# Designing an antibody Fv against a VRR-NUC domain-containing protein

The target is a VRR-NUC domain-containing protein from Bacillota: MRERDVEQYLKKQIKDRGGKSWKWTSPGVRGVPDQILTLPNGLVVFVEVKEENGRLRPDQQRVLDVLDALNQDTYVVYGKEGVDNLICDLEAWGMFDNGAR

The starting Fv, numbered sequentially along each chain: VH: EVQLQQSGTVLARPGASVKMSCEASGYTSKLSLLHWLKKRPGQGLEWIGTILLYNGATSYNQRFKGKAKLTAVTSTSTAYMELSSLTNEDSAVYYCTRNGGADPREVEFKYWGQGTTLTVSS VL: DIQMTQTTSSLSASLGDRVTISCRASQDISKSLTWYQQKPDGTVKLLIYYSDTLQSGVPSRFSGSGSGTDYSLTISNLEQEDVANYFCQQSRSSPLTFGGGTKLEIK

Predicted starting complex, target first:
Amino acid sequence: MRERDVEQYLKKQIKDRGGKSWKWTSPGVRGVPDQILTLPNGLVVFVEVKEENGRLRPDQQRVLDVLDALNQDTYVVYGKEGVDNLICDLEAWGMFDNGAR
Amino acid sequence: EVQLQQSGTVLARPGASVKMSCEASGYTSKLSLLHWLKKRPGQGLEWIGTILLYNGATSYNQRFKGKAKLTAVTSTSTAYMELSSLTNEDSAVYYCTRNGGADPREVEFKYWGQGTTLTVSS
Amino acid sequence: DIQMTQTTSSLSASLGDRVTISCRASQDISKSLTWYQQKPDGTVKLLIYYSDTLQSGVPSRFSGSGSGTDYSLTISNLEQEDVANYFCQQSRSSPLTFGGGTKLEIK
Repeated sequence: MRERDVEQYLKKQIKDRGGKSWKWTSPGVRGVPDQILTLPNGLVVFVEVKEENGRLRPDQQRVLDVLDALNQDTYVVYGKEGVDNLICDLEAWGMFDNGAR
Repeated sequence: EVQLQQSGTVLARPGASVKMSCEASGYTSKLSLLHWLKKRPGQGLEWIGTILLYNGATSYNQRFKGKAKLTAVTSTSTAYMELSSLTNEDSAVYYCTRNGGADPREVEFKYWGQGTTLTVSS
Repeated sequence: DIQMTQTTSSLSASLGDRVTISCRASQDISKSLTWYQQKPDGTVKLLIYYSDTLQSGVPSRFSGSGSGTDYSLTISNLEQEDVANYFCQQSRSSPLTFGGGTKLEIK
């Protein structure tokens, strides 16, 4: 499964659960995560998408480190299994539950 | 930088309960997981369970269900573990740990507290 | 549960030596294997994750290898600061499990 296919799979899995995955581009800053997830409970998650055998580039790692230092939620997914694991984690921790508002 | 400060040494009698704490300071995110581990001399570490500081959600090693209870106070970023019905087998050093960065190939136990020693006198 | 076995409980070596510490899983863990260093003062540091990936800030004299069920940590050019307990941990399946450790001493 190529990286673009993994990205589309992630988008579908998030949309099916009431969230939205947004492609993030940042002119002037290389290595930003591919996707910003907005979830039904109000949580925002930055996700770097890789094909199964991919690896983080140094500029990608640096941006993730900055986001982590700013208390942002970040993830890296590798292939379809990586997406399934992320979705399982988010479900287990209640992140797709509607906020009480 | 993430820092984990654990509560002090506990001396207890069999049958009692004890509650120990782990305060997380530094940078933490809403999906930050805090883990509890048990270390007895001459034995490998055992994973007790995990708590999400953001909302108090827990996951337990089946071996510790009924023995350990994990709770958290989100406003102070403090996790607690209560151990009940203490026996000599509960005498150990207990660690809290925090997961690493975003990469799932990184470790669950990247940041470690200093440990809390529990001694249950026979 | 996946059992993690370190058959060597202690190891004695000289400064400058190269040592290898082994860890075996009871089933395939697909490189989901981490190595930790616990110093005599009790502090624990992550060394290697995903079998062979060196953690940032860890000296390059540490390296990891292995796949499937058999994994190893290699320490080259031993220094006095390497006196510690070294243990492995699998993250392939719950519950997360640890090896019993290998204490390294410098003679």

Nothing here is measured; all structures and effects on binding are computed predictions.

## VH CDR-H2 and CDR-H3 around target Trp93 and Val76

The first candidate is VH p.Thr28Leu + VH p.Ser59Tyr, and the prediction places it level with the starting design. Position 28, in CDR-H1, only grazes target Asn71, whether it holds threonine or leucine. In CDR-H2, Ser59 hardly reaches target Trp93, whereas the longer tyrosine lies against it and forms a hydrogen bond. An attractive new contact, then, need not bring a net gain. The starting design remains the parent, the best design so far and the one from which the next candidate is made.

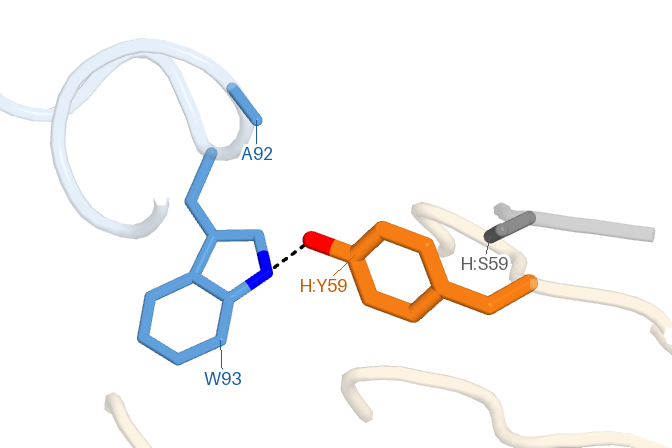
VH p.Ser59Tyr beside target Ala92 and Trp93, with the old side chain in gray, the new one in orange and the target residues in blue. Only one of the repeated predictions is pictured each time, with dashes for its possible hydrogen bonds; only those that persist from model to model count as bonds in the text.

With VH p.Ala57Val + VH p.Ala102Leu, predicted binding improves greatly. Ala57 in CDR-H2 rests on target Trp93, while valine there only brushes Ala92 and Trp93. Ala102 in CDR-H3 lies against target Thr74 and Tyr75 and pairs its backbone with that of Val76. Leucine keeps this hydrogen bond, adds another to the backbone of Thr74, and touches both Tyr75 and Trp93. Nearby, VH Asp103 stops packing against target Tyr78, VH Pro104 leaves target Val76, and VH Glu106 comes close to the similarly charged target Asp65.

A larger hydrophobic side chain spanning two aromatic rings is a plausible source of the gain, although neither replacement is tested alone. Both are carried forward in the new parent.

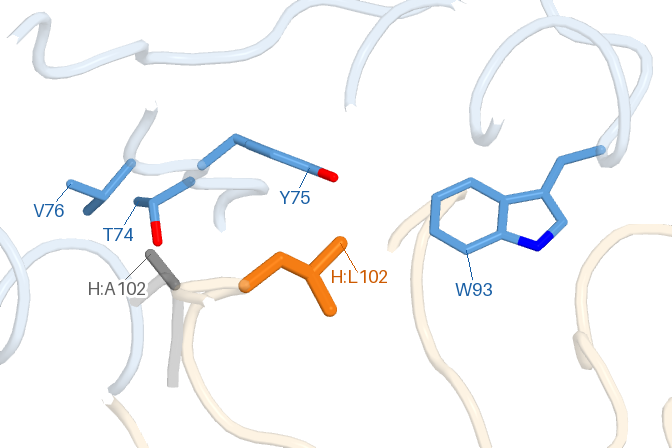
VH p.Ala102Leu with target Thr74, Tyr75, Val76 and Trp93.

Predicted affinity for the VH p.Gly101Arg + VH p.Pro104Trp candidate stays about the same. Gly101, with no side chain, makes only glancing contact with target Asp68 and Thr74. Arginine reaches target Leu64 and forms salt bridges with Asp65 and Asp68, a good charge match for this acidic helix. Pro104 sits against target Tyr78, but tryptophan gives that up and merely skims Asn85.

Elsewhere, VH Tyr27 meets target Ala69, VL Arg92 bridges to target Glu81, and VH Glu106 no longer crowds Asp65. Against this, hydrogen bonds are lost from VH Leu102 to target Thr74 and from VH Tyr111 to target Asp68. Gains and losses may cancel, and the parent is kept.

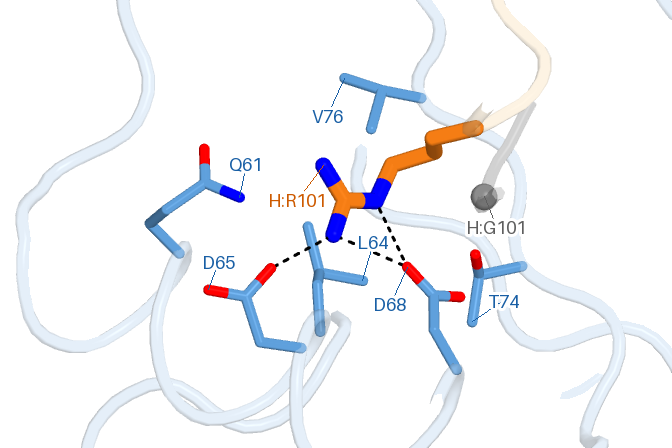
VH p.Gly101Arg with target Gln61, Leu64, Asp65, Asp68, Thr74 and Val76.

After VH p.Leu102Lys + VL p.Pro95Thr, the Fv is expected to bind more loosely. Lysine at VH 102 still lies against target Tyr75 and Trp93 and keeps the backbone bond to Val76, but loses the one to Thr74. VL position 95, in CDR-L3, has no lasting contact with the target in either form. A charged group may suit the aromatic patch less well than leucine does, or removing proline may loosen CDR-L3; this candidate cannot separate the two. Neither replacement is retained.

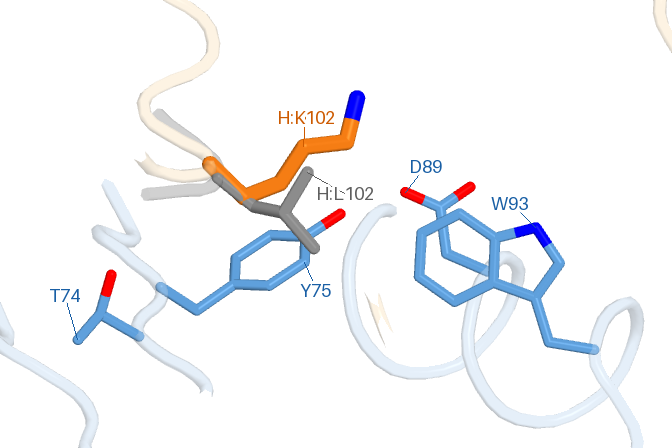
VH p.Leu102Lys with target Thr74, Tyr75, Asp89 and Trp93.

## The VL contacts and the neighboring VH CDR-H3

According to the prediction, VL p.Asp52Asn makes the Fv worse at holding the target. Asp52 in CDR-L2 forms a salt bridge with target Arg55. Asparagine has nearly the same shape but no charge, and finds no regular partner on the target. VH Lys30 gains a hydrogen bond to the backbone of target Gly42, and VH Val57 settles against Trp93, yet these do not compensate. The likely inference is that the charge pair matters in this parent, which keeps its aspartate.

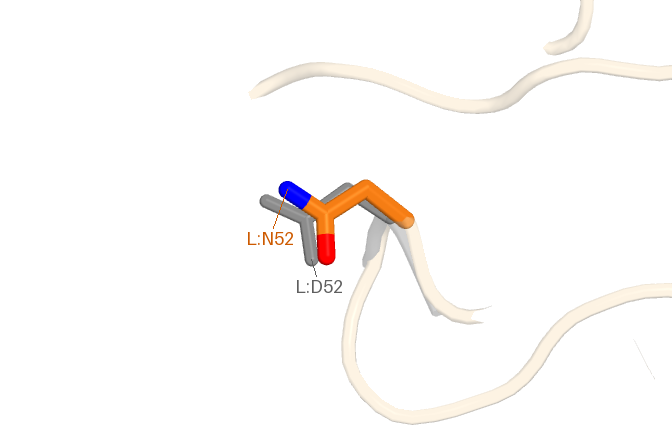
VL p.Asp52Asn, with the parent laid onto the new pose and no target residue near enough to be drawn.

Modelled binding after VH p.Asp103Leu + VL p.Tyr49Ser deteriorates sharply. Asp103 in CDR-H3 lies against target Val76, while leucine meets Tyr75 instead. The VL framework residue Tyr49 hydrogen-bonds to target Gln61, and the much shorter serine loses touch with the target.

The effects spread. VH Leu102 loses both target Trp93 and its backbone bond to Thr74, and VH Lys30 loses its backbone bond to target Asp73. New contacts from VH Leu31 to target Tyr75 and from VL Ser56 to target Asp65 are apparently too little in return. Either replacement could be responsible, and both are dropped.

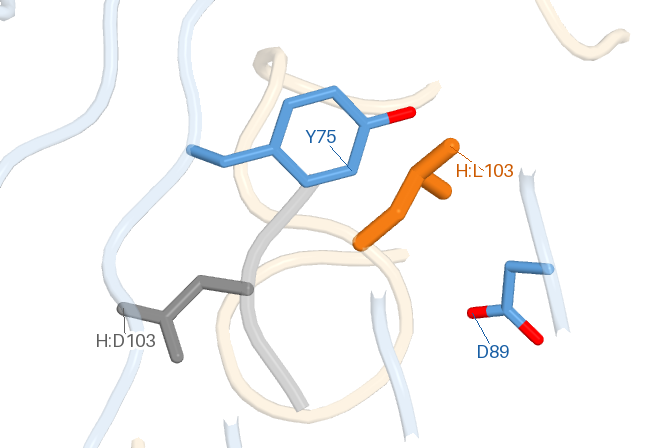
VH p.Asp103Leu with target Tyr75 and Asp89, the parent being laid onto the new pose.

Modelling VH p.Gly101Lys against the target places it level with the parent. Where glycine hardly meets the target, lysine lies along Leu64 and Asp68 and forms a salt bridge with Asp65. VH Val57 gains contact with target Trp93, VL Arg92 pairs with target Glu81, and VH Glu106 is no longer close to Asp65. As in the arginine candidate, however, the bonds from VH Leu102 to target Thr74 and from VH Tyr111 to target Asp68 disappear. A long cation here seems to exchange one set of interactions for another, and glycine stays.

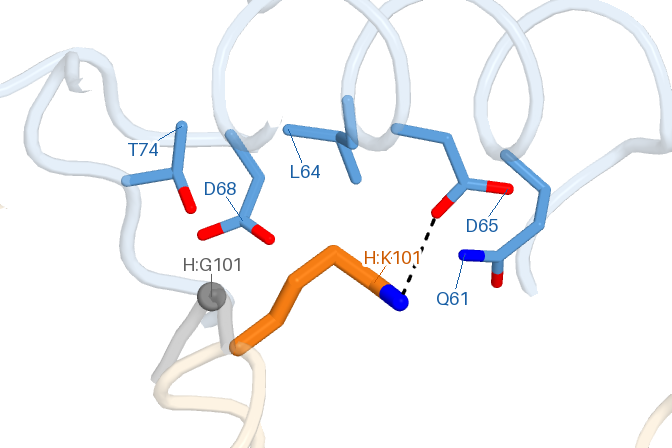
VH p.Gly101Lys with target Gln61, Leu64, Asp65, Asp68 and Thr74.

In the case of VH p.Pro104Ser, predicted binding improves. Proline simply rests on target Tyr78. Serine makes a backbone-to-backbone hydrogen bond with target Val76, bonds through its side chain to the backbones of Val76 and Tyr78, sits against Gly82, and bonds through its own backbone to Asn85. VH Arg105 trades a hydrogen bond to the backbone of target Glu52 for one to Tyr78. VH Asp103 leaves Val76, and VH Glu106 leaves the vicinity of Asp65.

Proline has neither a backbone NH nor a hydroxyl. Serine supplies both in little space, which probably lets CDR-H3 fit along the edge of the target strand. This candidate becomes the parent.

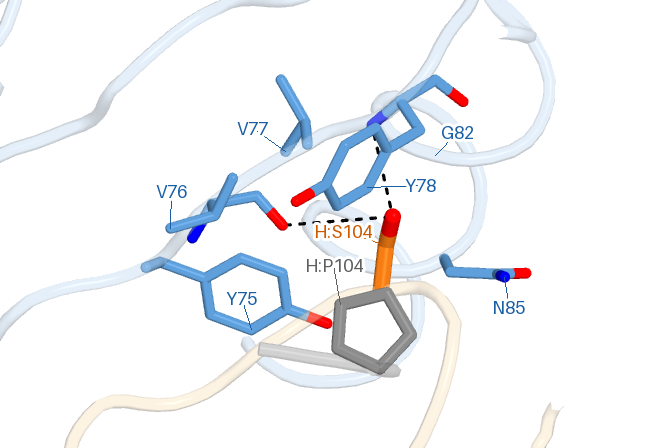
VH p.Pro104Ser with target Tyr75, Val76, Val77, Tyr78, Gly82 and Asn85.

## VH CDR-H1 and CDR-H3 along the target strands

Predicted affinity for the VH p.Lys30Ile + VH p.Leu34Met candidate goes up. Lys30 in CDR-H1 touches target Leu43 and bonds through its backbone to Asp73. Isoleucine preserves both contacts and also reaches target Met95. Position 34 has no persistent target contact before or after, and a salt bridge from VH Arg98 to target Asp68 is lost. A nonpolar residue should suit Leu43 and Met95 better than lysine, though an indirect contribution from VH Met34 cannot be excluded. Both replacements pass into the new parent.

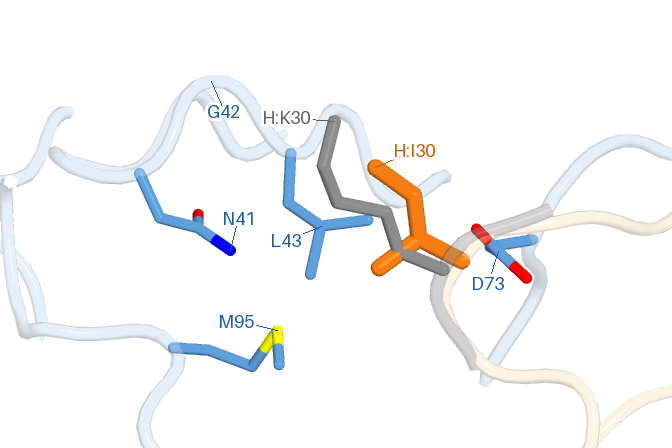
VH p.Lys30Ile with target Asn41, Gly42, Leu43, Asp73 and Met95.

After VH p.Ser32Gly, the Fv is predicted to bind more loosely. Neither serine nor glycine holds a contact with the target, but VH Ile30 loses its contact with target Met95. Glycine allows the backbone more conformations, so it may leave CDR-H1 less well arranged for binding. A residue can evidently matter without touching the target, and Ser32 is kept.

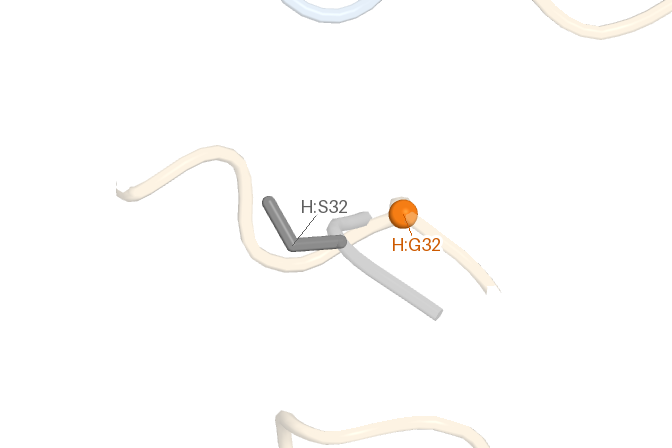
VH p.Ser32Gly, with no target residue close enough to be drawn.

According to the prediction, VH p.Gly101Tyr makes the Fv no better or worse at holding the target. In the current parent, the backbone of Gly101 hydrogen-bonds to target Asp68. Tyrosine gives up that bond and sets its ring among target Leu56, Leu64, Thr74 and Val76. In addition, VH Leu31 reaches target Leu90, VH Arg105 bonds to the backbone of target Gly54, and VH Lys110 bridges to target Asp65. The contacts do not readily explain why so many additions yield nothing. The parent is unchanged.

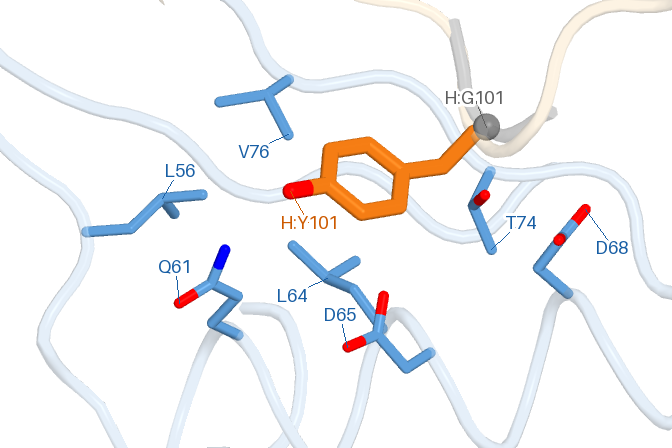
VH p.Gly101Tyr with target Leu56, Gln61, Leu64, Asp65, Asp68, Thr74 and Val76.

Computed binding after VH p.Ser104Arg deteriorates greatly. Serine's hydrogen bonds to target Val76, Tyr78 and Asn85 vanish, along with its contact with Gly82. Arginine only leans on Tyr78, and the Fv adopts a different pose. Size alone is an incomplete explanation, since an earlier candidate tolerates tryptophan in place of proline, alongside another replacement. That earlier parent, however, has no serine network to lose, and losing the network is the probable cost here. Ser104 stays.

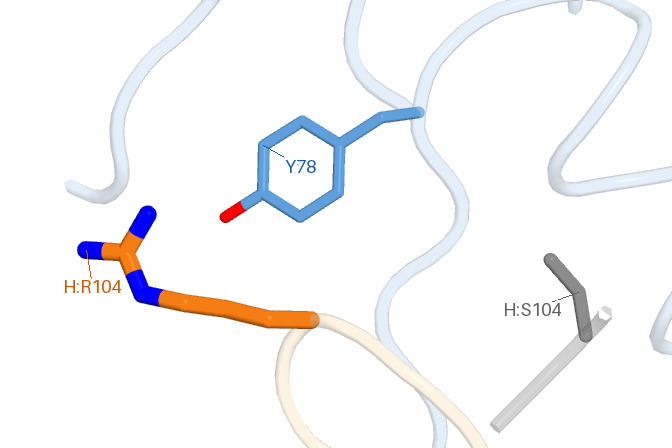
VH p.Ser104Arg with target Tyr78, the parent being laid onto the new pose.

## Around target Asp73 and Asp68

Modelling VH p.Leu31Ile + VL p.Tyr49Trp places the candidate far below the parent. Leu31 in CDR-H1 nestles among target Leu43, Val45, Asp73, Trp93 and Met95. Isoleucine, which branches closer to the backbone, retains only Asp73 and Trp93, including the backbone bond to Asp73. At VL 49, tryptophan loses the hydrogen bond to target Gln61 and only brushes Leu56, Gln61 and Tyr78.

The pose shifts, with VH Asp103 meeting target Tyr78 and VH Gly101 losing its bond to target Asp68. Both sites give up contacts, so the blame cannot be assigned to one. Neither replacement is carried forward.

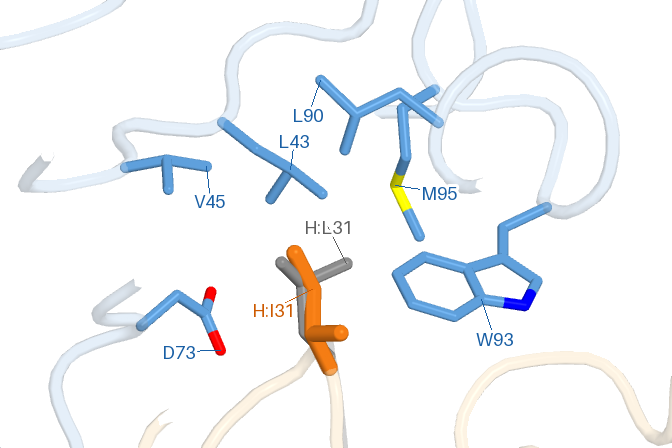
VH p.Leu31Ile with target Leu43, Val45, Asp73, Leu90, Trp93 and Met95.

With VH p.Ser29Pro + VH p.Gly101Tyr, predicted binding is essentially unaffected. Ser29 in CDR-H1 hydrogen-bonds to target Asp73; proline cannot, and rests on Asn71 instead. Tyr101 again exchanges the bond to target Asp68 for contact with Leu56, Leu64, Thr74 and Val76. VH Arg98 regains its salt bridge to target Asp68, and VH Arg105 bonds to the backbone of target Gly54. Because the tyrosine is also neutral alone, the Ser29 bond appears dispensable in this setting. The parent stands.

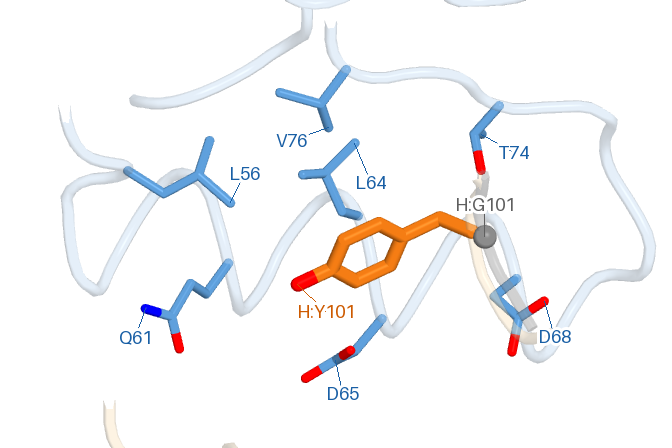
VH p.Gly101Tyr in the paired candidate, with target Leu56, Gln61, Leu64, Asp65, Asp68, Thr74 and Val76.

Predicted affinity for the VH p.Leu31Val candidate goes down steeply. Valine still touches target Asp73 and bonds to it through the backbone, but loses Leu43, Val45, Trp93 and Met95. The pose shifts, and hydrogen bonds break from VH Gly101 to target Asp68 and from VH Ser104 to the backbone of target Tyr78. This candidate isolates position 31, and suggests that leucine's reach into the hydrophobic patch also helps to seat CDR-H3. Leucine is retained.

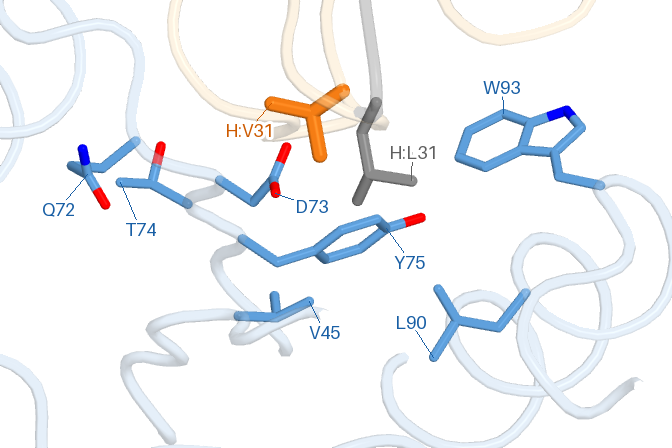
VH p.Leu31Val with target Val45, Gln72, Asp73, Thr74, Tyr75, Leu90 and Trp93.

After VH p.Leu31Phe + VH p.Lys110Thr, the Fv is expected to bind far more loosely. In the parent, Leu31 occupies the hydrophobic patch and Lys110, in CDR-H3, forms a salt bridge with target Asp68. The candidate cannot be placed reliably on the target, so its contacts are unknown. Phenylalanine may be too bulky, and threonine lacks the positive charge, but either explanation is conjecture. Both replacements are discarded.

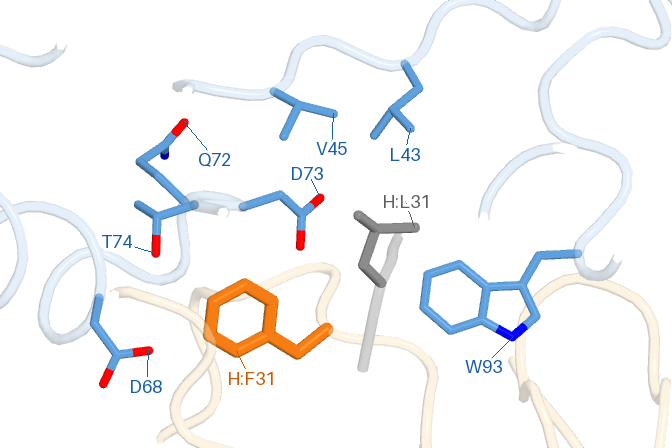
VH p.Leu31Phe, laid onto the parent's pose, with target Leu43, Val45, Asp68, Gln72, Asp73, Thr74 and Trp93.

According to the prediction, VH p.Lys110Met makes the Fv much worse at holding the target. Methionine is long and flexible like lysine but uncharged, and the salt bridge to target Asp68 gives way to no stable contact at all. The pose shifts, separating VH Ile30 from target Met95, VH Leu31 from target Val45, and VH Leu102 from target Trp93. The charge pair therefore seems to help align the hydrophobic contacts elsewhere. The parent keeps Lys110.

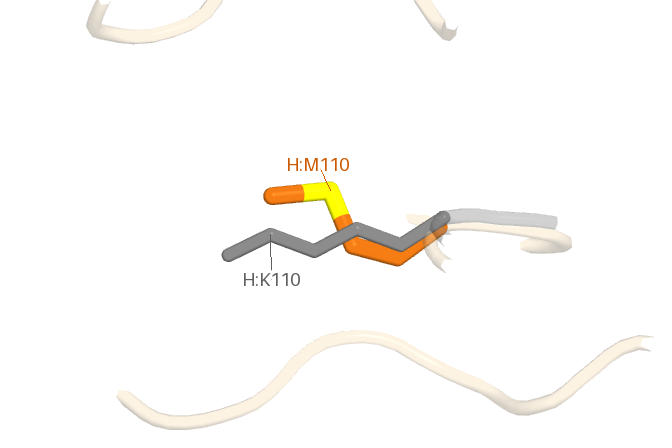
VH p.Lys110Met, with the parent laid onto the new pose and no target residue within drawing range.

## The interface as a whole

The best design carries VH p.Lys30Ile + VH p.Leu34Met + VH p.Ala57Val + VH p.Ala102Leu + VH p.Pro104Ser, with VL unchanged. It is predicted to bind far better than the starting design, and its interface is modelled with confidence.

Its sequence: VH: EVQLQQSGTVLARPGASVKMSCEASGYTSILSLMHWLKKRPGQGLEWIGTILLYNGVTSYNQRFKGKAKLTAVTSTSTAYMELSSLTNEDSAVYYCTRNGGLDSREVEFKYWGQGTTLTVSS VL: DIQMTQTTSSLSASLGDRVTISCRASQDISKSLTWYQQKPDGTVKLLIYYSDTLQSGVPSRFSGSGSGTDYSLTISNLEQEDVANYFCQQSRSSPLTFGGGTKLEIK

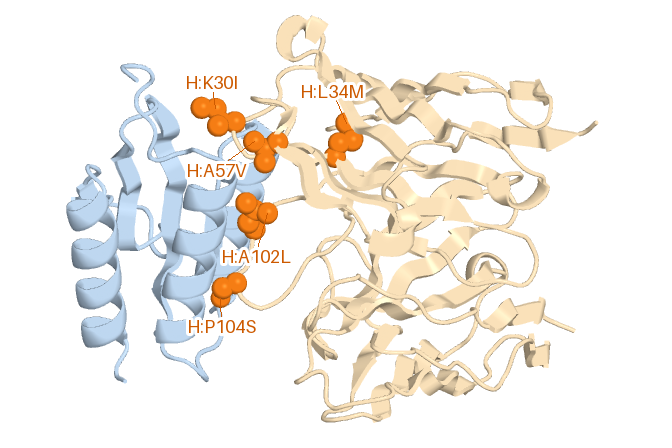
The whole final complex, with the target in pale blue, the Fv in pale orange and the side chains that differ from the start as orange spheres.

The predictions favor aliphatic side chains on the hydrophobic surface formed by target Leu43, Val45, Tyr75, Trp93 and Met95. Leucine at VH 31 has the clearest support, since every candidate that replaces it fares far worse. Isoleucine at VH 30 and leucine at VH 102 fit the same picture, although each arrives with a second replacement. Along the target strand from Thr74 to Tyr78, the predictions favor backbone pairing by CDR-H3, with a small hydrogen-bonding serine at VH 104.

Among the polar contacts, they favor a positive charge at VH 110 facing target Asp68. They also favor aspartate at VL 52, though its salt bridge to target Arg55 is seen in an earlier parent and not in the final complex. Tyrosine at VL 49, bonded to target Gln61, is prudent to keep, but is never tested alone.

The changes to avoid, on these predictions, are shortening VH Leu31, putting arginine at VH 104 or glycine at VH 32, and removing the charge from VH Lys110 or VL Asp52. Larger side chains at VH 59 and VH 101 add contacts without any predicted gain in binding.